Engineer: The site on holo-[acyl-carrier-protein] synthase from unclassified Candidatus Arthromitus mixes oily side chains with acids and bases, so a binder has to cover nonpolar surface without burying unpaired charges.

The target sequence is: MIIGIGCDILEICRVESLLEYKGFLNKYFTDNEIYMFNTQKNKKKYVNKIASNLCVKEAFFKSISSSHKLKNFKFKDVEVLRYEDGRPYLNLLNGLKQLNNNVSITISNERDYVVSFIILEN

The starting nanobody is: QVQLVQSGGGLVQAGGSLRLSCAASVRSFSSYDMGWYRQAPGKQRELVADIIRDGSINYADSGKGRFTISRDNAKNTVYLQMNRLKPEDTAVYYCHAFNFRGLESDAWGQGTQVTVSS

Predicted structure:
């Protein structure tokens, strides 16, 4: 049964402005995520990956805040990673661990925008 | 539009304490990252501390261990507790509100003078 839905859209150039904000990455992302960003070969891919991960975290927050008792998550409790083939997945941490098998995500990129969609099931 | 109203500054002797307050006129205060910046005469505005909407906190080195940021989402208010003040902390302190979602801009408070006498 679907118990939550979240969607978010993010303009990629906003991320470039956010990177000028001191300590932005360490506020929102885990060390594993930051490591993954730093493996990107060029600035556009670097910025796009950050935007994608942030967009997913926002969509996830919407999926739990609209229907549930899960109020106290931190942005770093939602780790957005990639398999070797590039597919995204969530690694939910701490109080969110029980949801790891119950969440589905998708990400779509355009030149200027990232969109993400999350379905939370039980 | 977010409007920020600051209070709590003033003159204090070195070693003293002050608590700055910043009240926001918004419906969704809990979705904002809140911060405190300061600007001394002839210097650039610099971050002192911020608290993002999930409650995570960051401090600049200059005030780490002496300053404490907190927020009360029920009162739409962010605070900066400043202890063991030094003359070097003399500045105008600004409250800052930021929401990284695409349609909203950041907002600044009017500024509060803090003066620390030696």
């Amino acid at each position: 049964m679907i118990i939550g839905i979240g969607c978010d859209i993010l303009e990629i150039c906003r991320v470039e402005s956010l990177l000028e904000y001191k300590g932005f990455l360490n506020k929102y992302f885990t060390d594993n995520e930051i490591y993954m960003f730093n493996t990107q070969k060029n600035k556009k891919k670097y910025v796009n990956k950050i935007a994608s991960n942030l967009c997913v975290k926002e969509a996830f927050f919407k999926s739990i805040s609209s229907s549930h008792k899960l109020k106290n998550f931190k942005f770093k409790d939602v780790e957005v990673l990639r398999y070797e083939d590039g597919r995204p997945y969530l690694n939910l941490l701490n109080g969110l661990k029980q949801l790891n098998n119950n969440v589905s995500i998708t990400i779509s990129n355009e030149r200027d925008y990232v969109v993400s969609f999350i379905i939370l099931e039980n | 539009q977010v409007q920020l109203v600051q209070s709590g500054g003033g003159l204090v002797q070195a070693g003293g304490s002050l608590r700055l307050s910043c009240a926001a006129s918004v419906r969704s205060f809990s979705s904002y990252d809140m911060g405190w910046y300061r600007q001394a005469p002839g210097k650039q505005r610099e971050l002192v501390a911020d608290i993002i909407r999930d409650g995570s906190i960051n401090y600049a080195d200059s005030g780490k261990g002496r300053f404490t940021i907190s927020r009360d989402n029920a009162k739409n208010t962010v605070y900066l507790q400043m202890n063991r003040l030094k003359p070097e902390d003399t500045a105008v302190y600004y409250c800052h509100a930021f929401n990284f979602r695409g349609l909203e801009s950041d907002a600044w408070g009017q500024g509060t003078q803090v003066t620390v006498s030696s």

How do they meet?

Analyst: All structures and binding effects here come from computational prediction, not from experiment. Numbering is sequential along each chain, with no antibody scheme. In the binder's CDR3, F100 rests against target L18, Y28, L54 and E58, while R101 pairs with target D8. In CDR2, D50 and R53 form salt bridges with target K27 and E58 respectively, and D54 engages the target loop at K74 and F75. CDR1's D33 hydrogen-bonds to target Y28. Every replacement is made in the binder and judged against the incumbent, the best design so far.

Engineer: What does F100R do?

Analyst: It is strongly disfavored by the calculation. Phenylalanine covers a largely nonpolar patch and bonds through its backbone to target R14, whereas arginine yields no reliable binding geometry. A charge is probably costly to bury there, even near target E58.

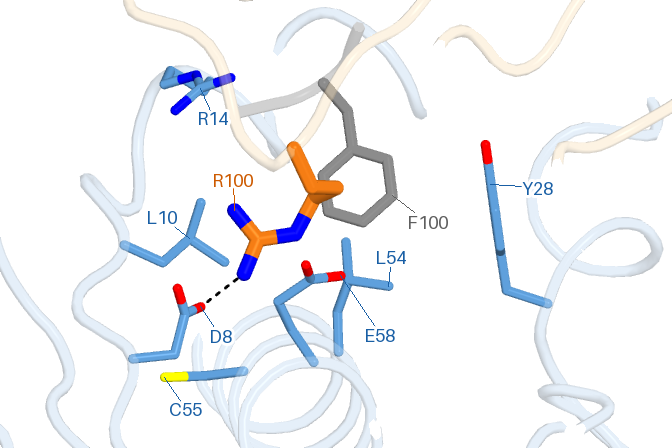
F100R, with the old side chain gray, the new one orange, and target residues including R14, Y28 and E58 blue. In every panel, a dashed line is a polar contact in that particular model; some don't hold up in repeat predictions, and the text doesn't count them.

Engineer: What about I52F with F100L?

Analyst: Predicted affinity is far lower. Binder I52 originally lies against target K27 and Y28, but with both replacements the nanobody cannot be placed with confidence. Both positions stay hydrophobic, suggesting a problem of shape at either one.

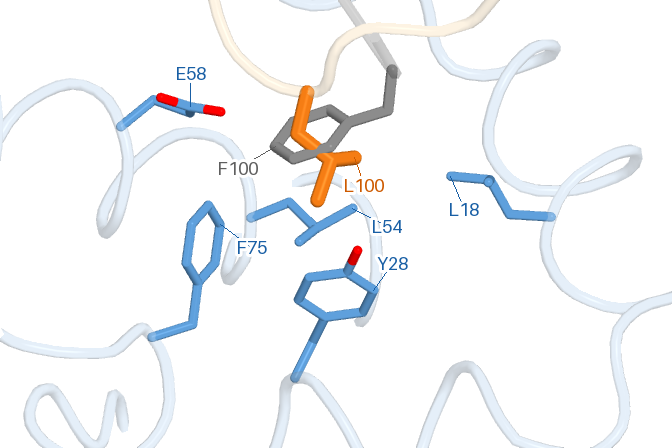
F100L among target L18, Y28, L54, E58 and F75.

Engineer: And F100H?

Analyst: That is predicted to be severely damaging, and no dependable complex emerges. Histidine keeps a ring, but its polarity may suit target L18 and L54 poorly.

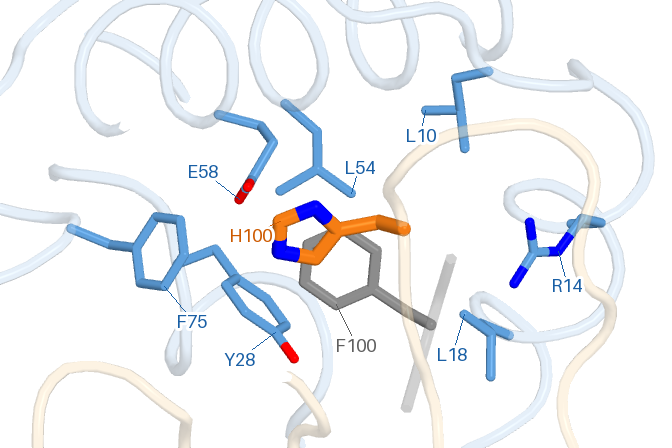
F100H near target L18, Y28, L54 and E58.

Engineer: How does F100V with R101K fare?

Analyst: The calculation favors it, making it the incumbent. Valine keeps target L18 and Y28 and adds F24, giving up L54, E58 and the backbone bond to R14. Lysine retains the salt bridge to target D8 and leans on E58, though it remains near the positive K62. Binder R53 also gains a hydrogen bond to target Y28. The smaller side chains may seat the loop better, but neither can be credited alone.

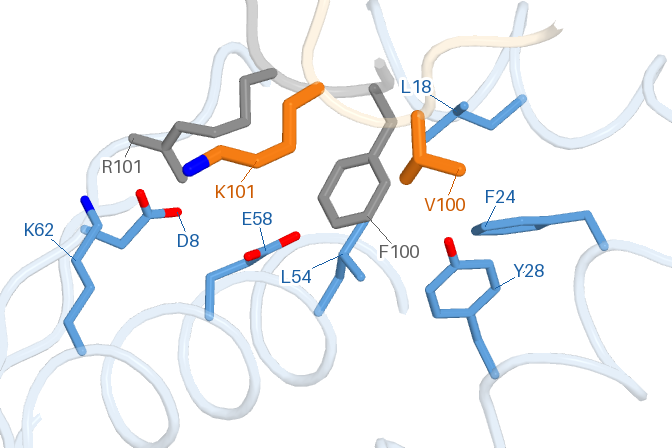
F100V and R101K with target D8, L18, F24, Y28 and E58.

Engineer: Suppose F98P is combined with K101R.

Analyst: Predicted affinity falls sharply. The incumbent's F98 touches target L18 and Y21 and its K101 pairs with target D8, but this design has no trustworthy pose. Proline could distort CDR3, although its effect is not separated from arginine's.

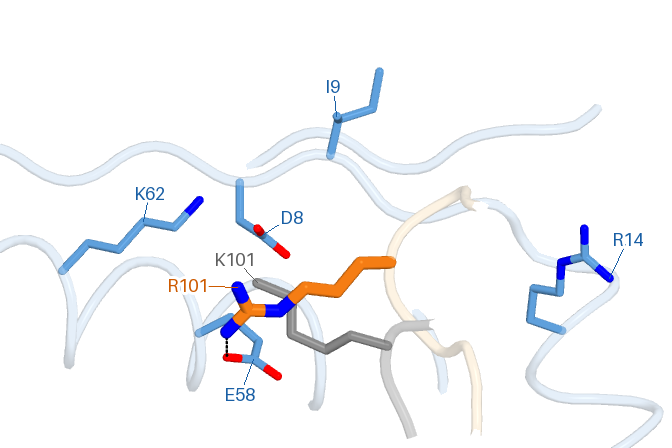
K101R beside target D8, E58 and K62.

Engineer: What happens with F98L?

Analyst: It is predicted to be advantageous and is carried forward. Leucine keeps target Y21 while losing L18 in this model, and binder N99 and V100 gain backbone hydrogen bonds to target R14. Less bulk plausibly lets the neighboring backbone settle against that arginine.

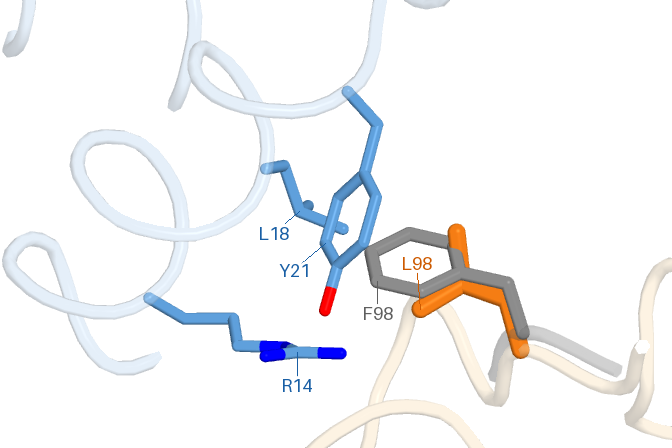
F98L with target R14, L18 and Y21.

Engineer: And V100F together with G102D?

Analyst: The pair is disfavored by the calculation. Phenylalanine reaches target L54 again, but both positions lose their backbone bonds to target R14, which the aspartate only grazes despite its opposite charge. Binder D33 also loses its packing on target Y28, and binder R53 its hydrogen bond there.

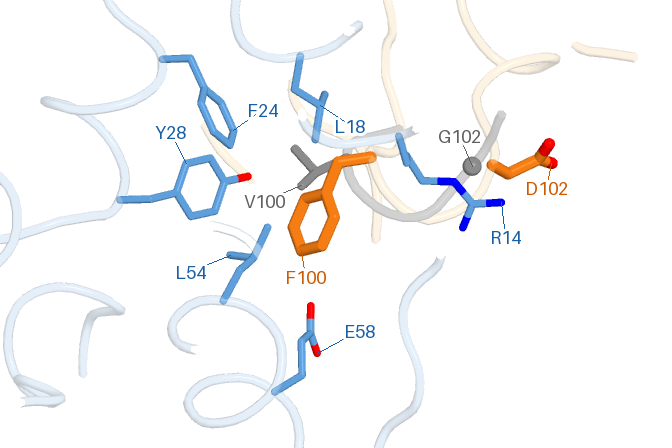
V100F and G102D with target R14, L18, Y28 and L54.

Engineer: How about D54T plus N99S?

Analyst: Predicted affinity is much lower. In the incumbent, D54 hydrogen-bonds to the backbone of target F75 and N99 makes a backbone bond to target R14; the new design has no credible placement. Threonine may not reproduce aspartate's hold on the loop, but serine could also be responsible.

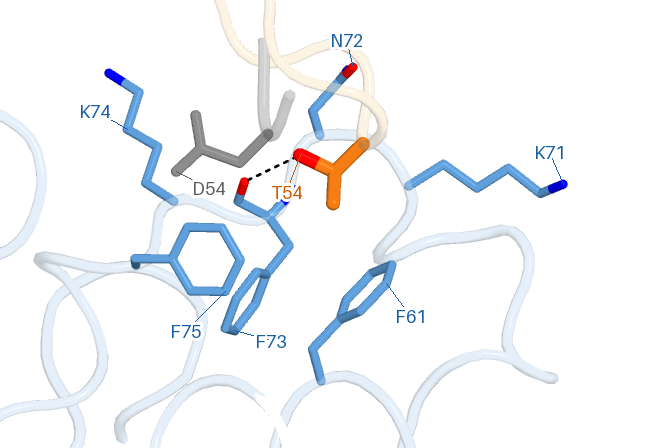
D54T beside target F73, K74 and F75.

Engineer: What does S56K give?

Analyst: A design strongly disfavored by the calculation. Serine brushes target K74, whereas lysine finds no lasting partner, and binder R53 loses its bond to target Y28. Repulsion between the lysines is a plausible cause.

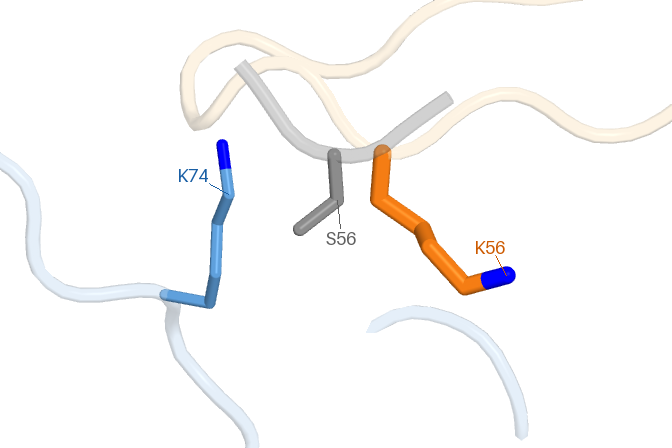
S56K near target K74.

Engineer: And N58H?

Analyst: It is predicted to be tolerated, without real gain, so the incumbent stays. Asparagine only skims target K27 and histidine makes no persistent contact, so little seems to be at stake.

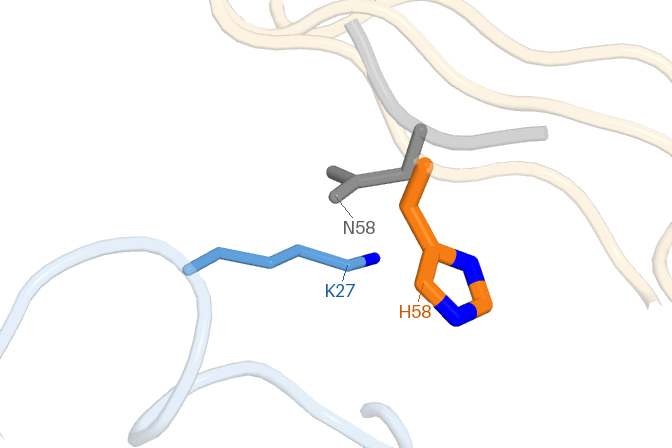
N58H near target K27.

Engineer: What is the effect of S105G?

Analyst: Predicted affinity is essentially unchanged, and serine is retained. It has no stable contact here, and glycine only brushes target R14 and Y21.

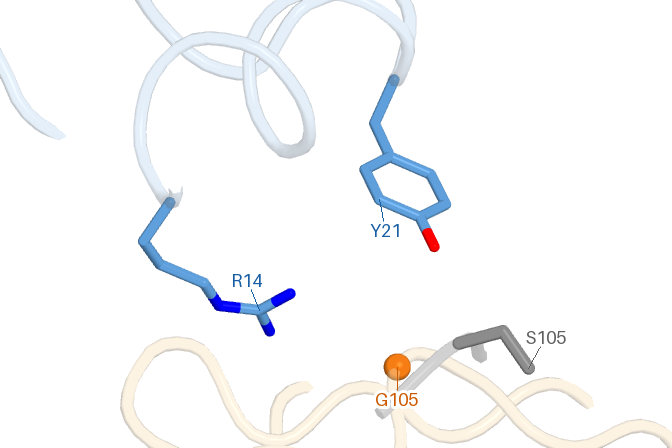
S105G with target R14 and Y21.

Engineer: How does N58S with V100A compare?

Analyst: It is predicted to be very damaging. Position 58 stays marginal to target K27, but alanine loses valine's packing on target L18 and Y28 and its backbone bond to R14. Binder D106 also stops resting against target Y21. An underfilled patch is the likeliest explanation, though V100A is not isolated.

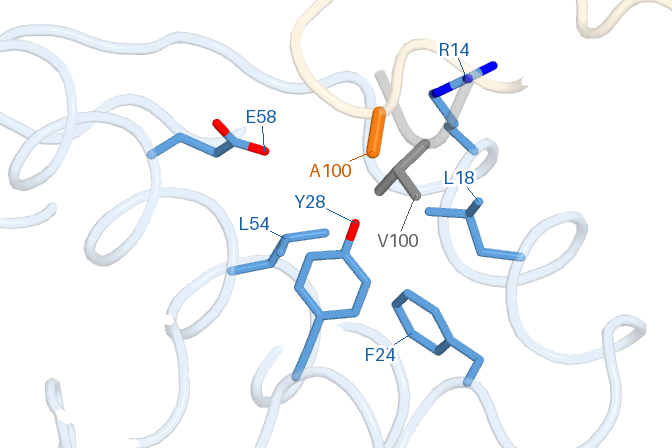
V100A among target R14, L18, F24 and Y28.

Engineer: What about L103T?

Analyst: Predicted affinity is higher, and this becomes the incumbent. Leucine lies against target R14; threonine hardly reaches it, but binder E104 gains a backbone hydrogen bond to it. As at position 98, a smaller side chain may give the backbone better access.

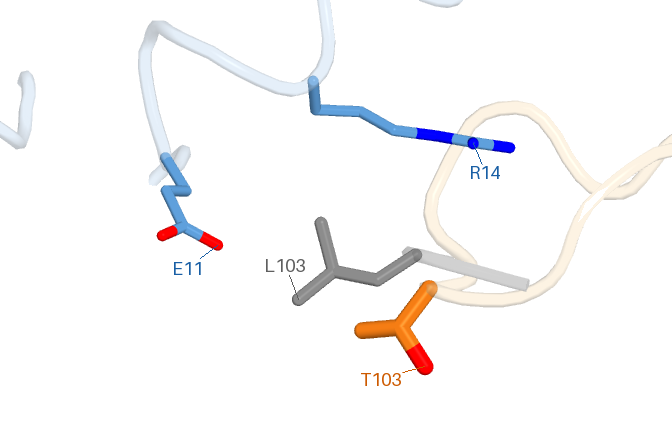
L103T beside target E11 and R14.

Engineer: And D106L?

Analyst: The calculation disfavors it heavily. Leucine still contacts target Y21 but lacks the backbone hydrogen bond that aspartate makes there, and binder E104 loses its bond to target R14. Aspartate may help hold this stretch in shape.

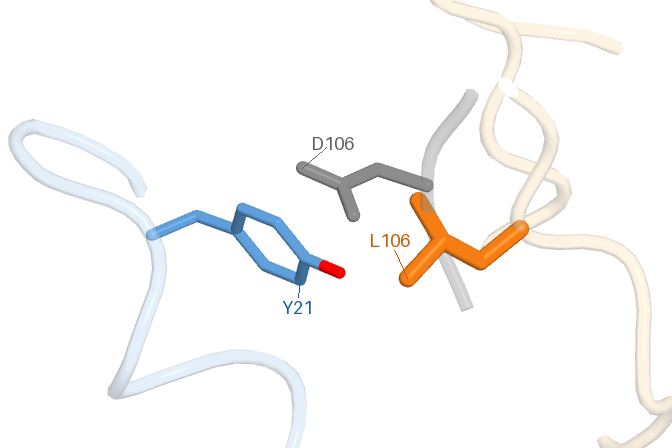
D106L beside target Y21.

Engineer: What follows from G55A with S105G?

Analyst: Lower predicted affinity. Position 55 still grazes target K74, while position 105 loses its faint touch on target Y21. Binder H96 and D106 gain interactions with that tyrosine, but binder E104 loses its bond to target R14. Removing or adding a glycine could shift either loop.

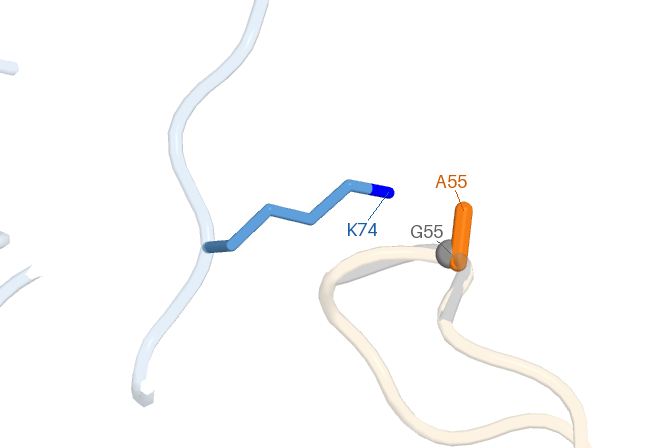
G55A near target K74.

Engineer: How does D106E fare?

Analyst: It is predicted to be damaging, though less so than leucine. Glutamate still touches and hydrogen-bonds to target Y21, but the backbone bond there disappears, as does binder E104's to target R14. Keeping the charge is apparently insufficient when the side chain lengthens.

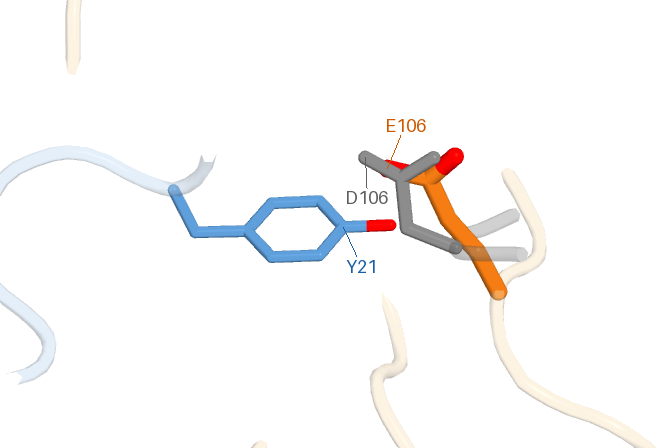
D106E beside target Y21.

Engineer: And R53I with K101R?

Analyst: Predicted affinity is about level, so the incumbent stands. Isoleucine keeps target F75 and lies against Y28, giving up the Y28 hydrogen bond and the E58 salt bridge. Binder R101 pairs with target E58 instead of D8, perhaps compensating. Binder D50 loses packing on target K27, V100 on target L18, and E104 its bond to target R14, so the contacts do not fully explain the tie.

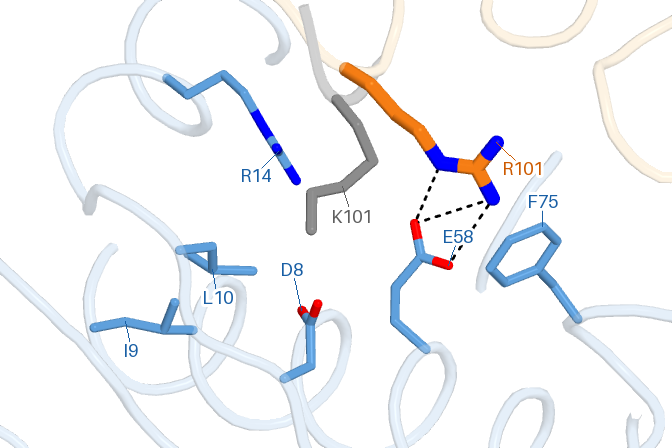
K101R with target D8, L10, R14 and E58.

Engineer: Which design is best overall?

Analyst: The one carrying F98L, V100 from F100V, K101 from R101K, and L103T. Its modelled interface is confident, and its predicted affinity is far higher than the starting nanobody's.

Its sequence is: QVQLVQSGGGLVQAGGSLRLSCAASVRSFSSYDMGWYRQAPGKQRELVADIIRDGSINYADSGKGRFTISRDNAKNTVYLQMNRLKPEDTAVYYCHALNVKGTESDAWGQGTQVTVSS

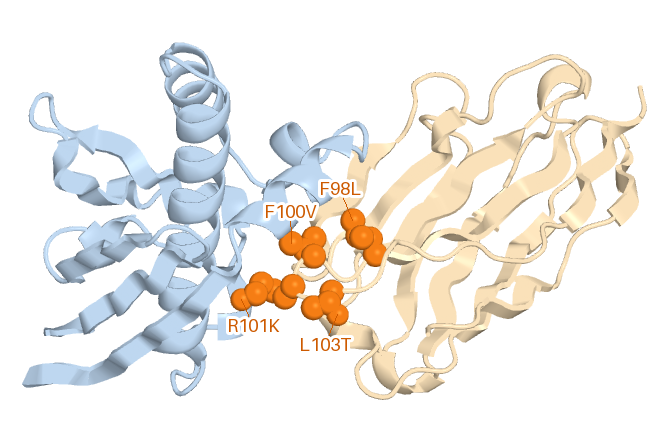
The whole final complex, with the target pale blue, the binder pale orange, and side chains differing from the start as orange spheres.

Engineer: What does this target want from a binder?

Analyst: The predictions favor a CDR3 that makes backbone hydrogen bonds to target R14 at binder positions 99, 100, 102 and 104, with a small threonine at 103. They favor moderately sized hydrophobic side chains: binder L98 on target Y21 and, in the final model, L18, and binder V100 on target L18, F24 and Y28. A base at binder 101 meets target D8 or E58, and aspartate at 106 sits against target Y21.

Outside CDR3, the favored design sets binder D33, D50 and I52 against target K27 and Y28, and binder D54 against target K74 and F75. Binder R53 spans target Y28, E58 and F75, though isoleucine is tolerated there alongside K101R.

The calculations argue against arginine or histidine at binder 100, lysine at 56, and leucine or glutamate at 106. Alanine at 100, proline at 98, threonine at 54 and aspartate at 102 are also suspect, but that evidence comes only from paired replacements.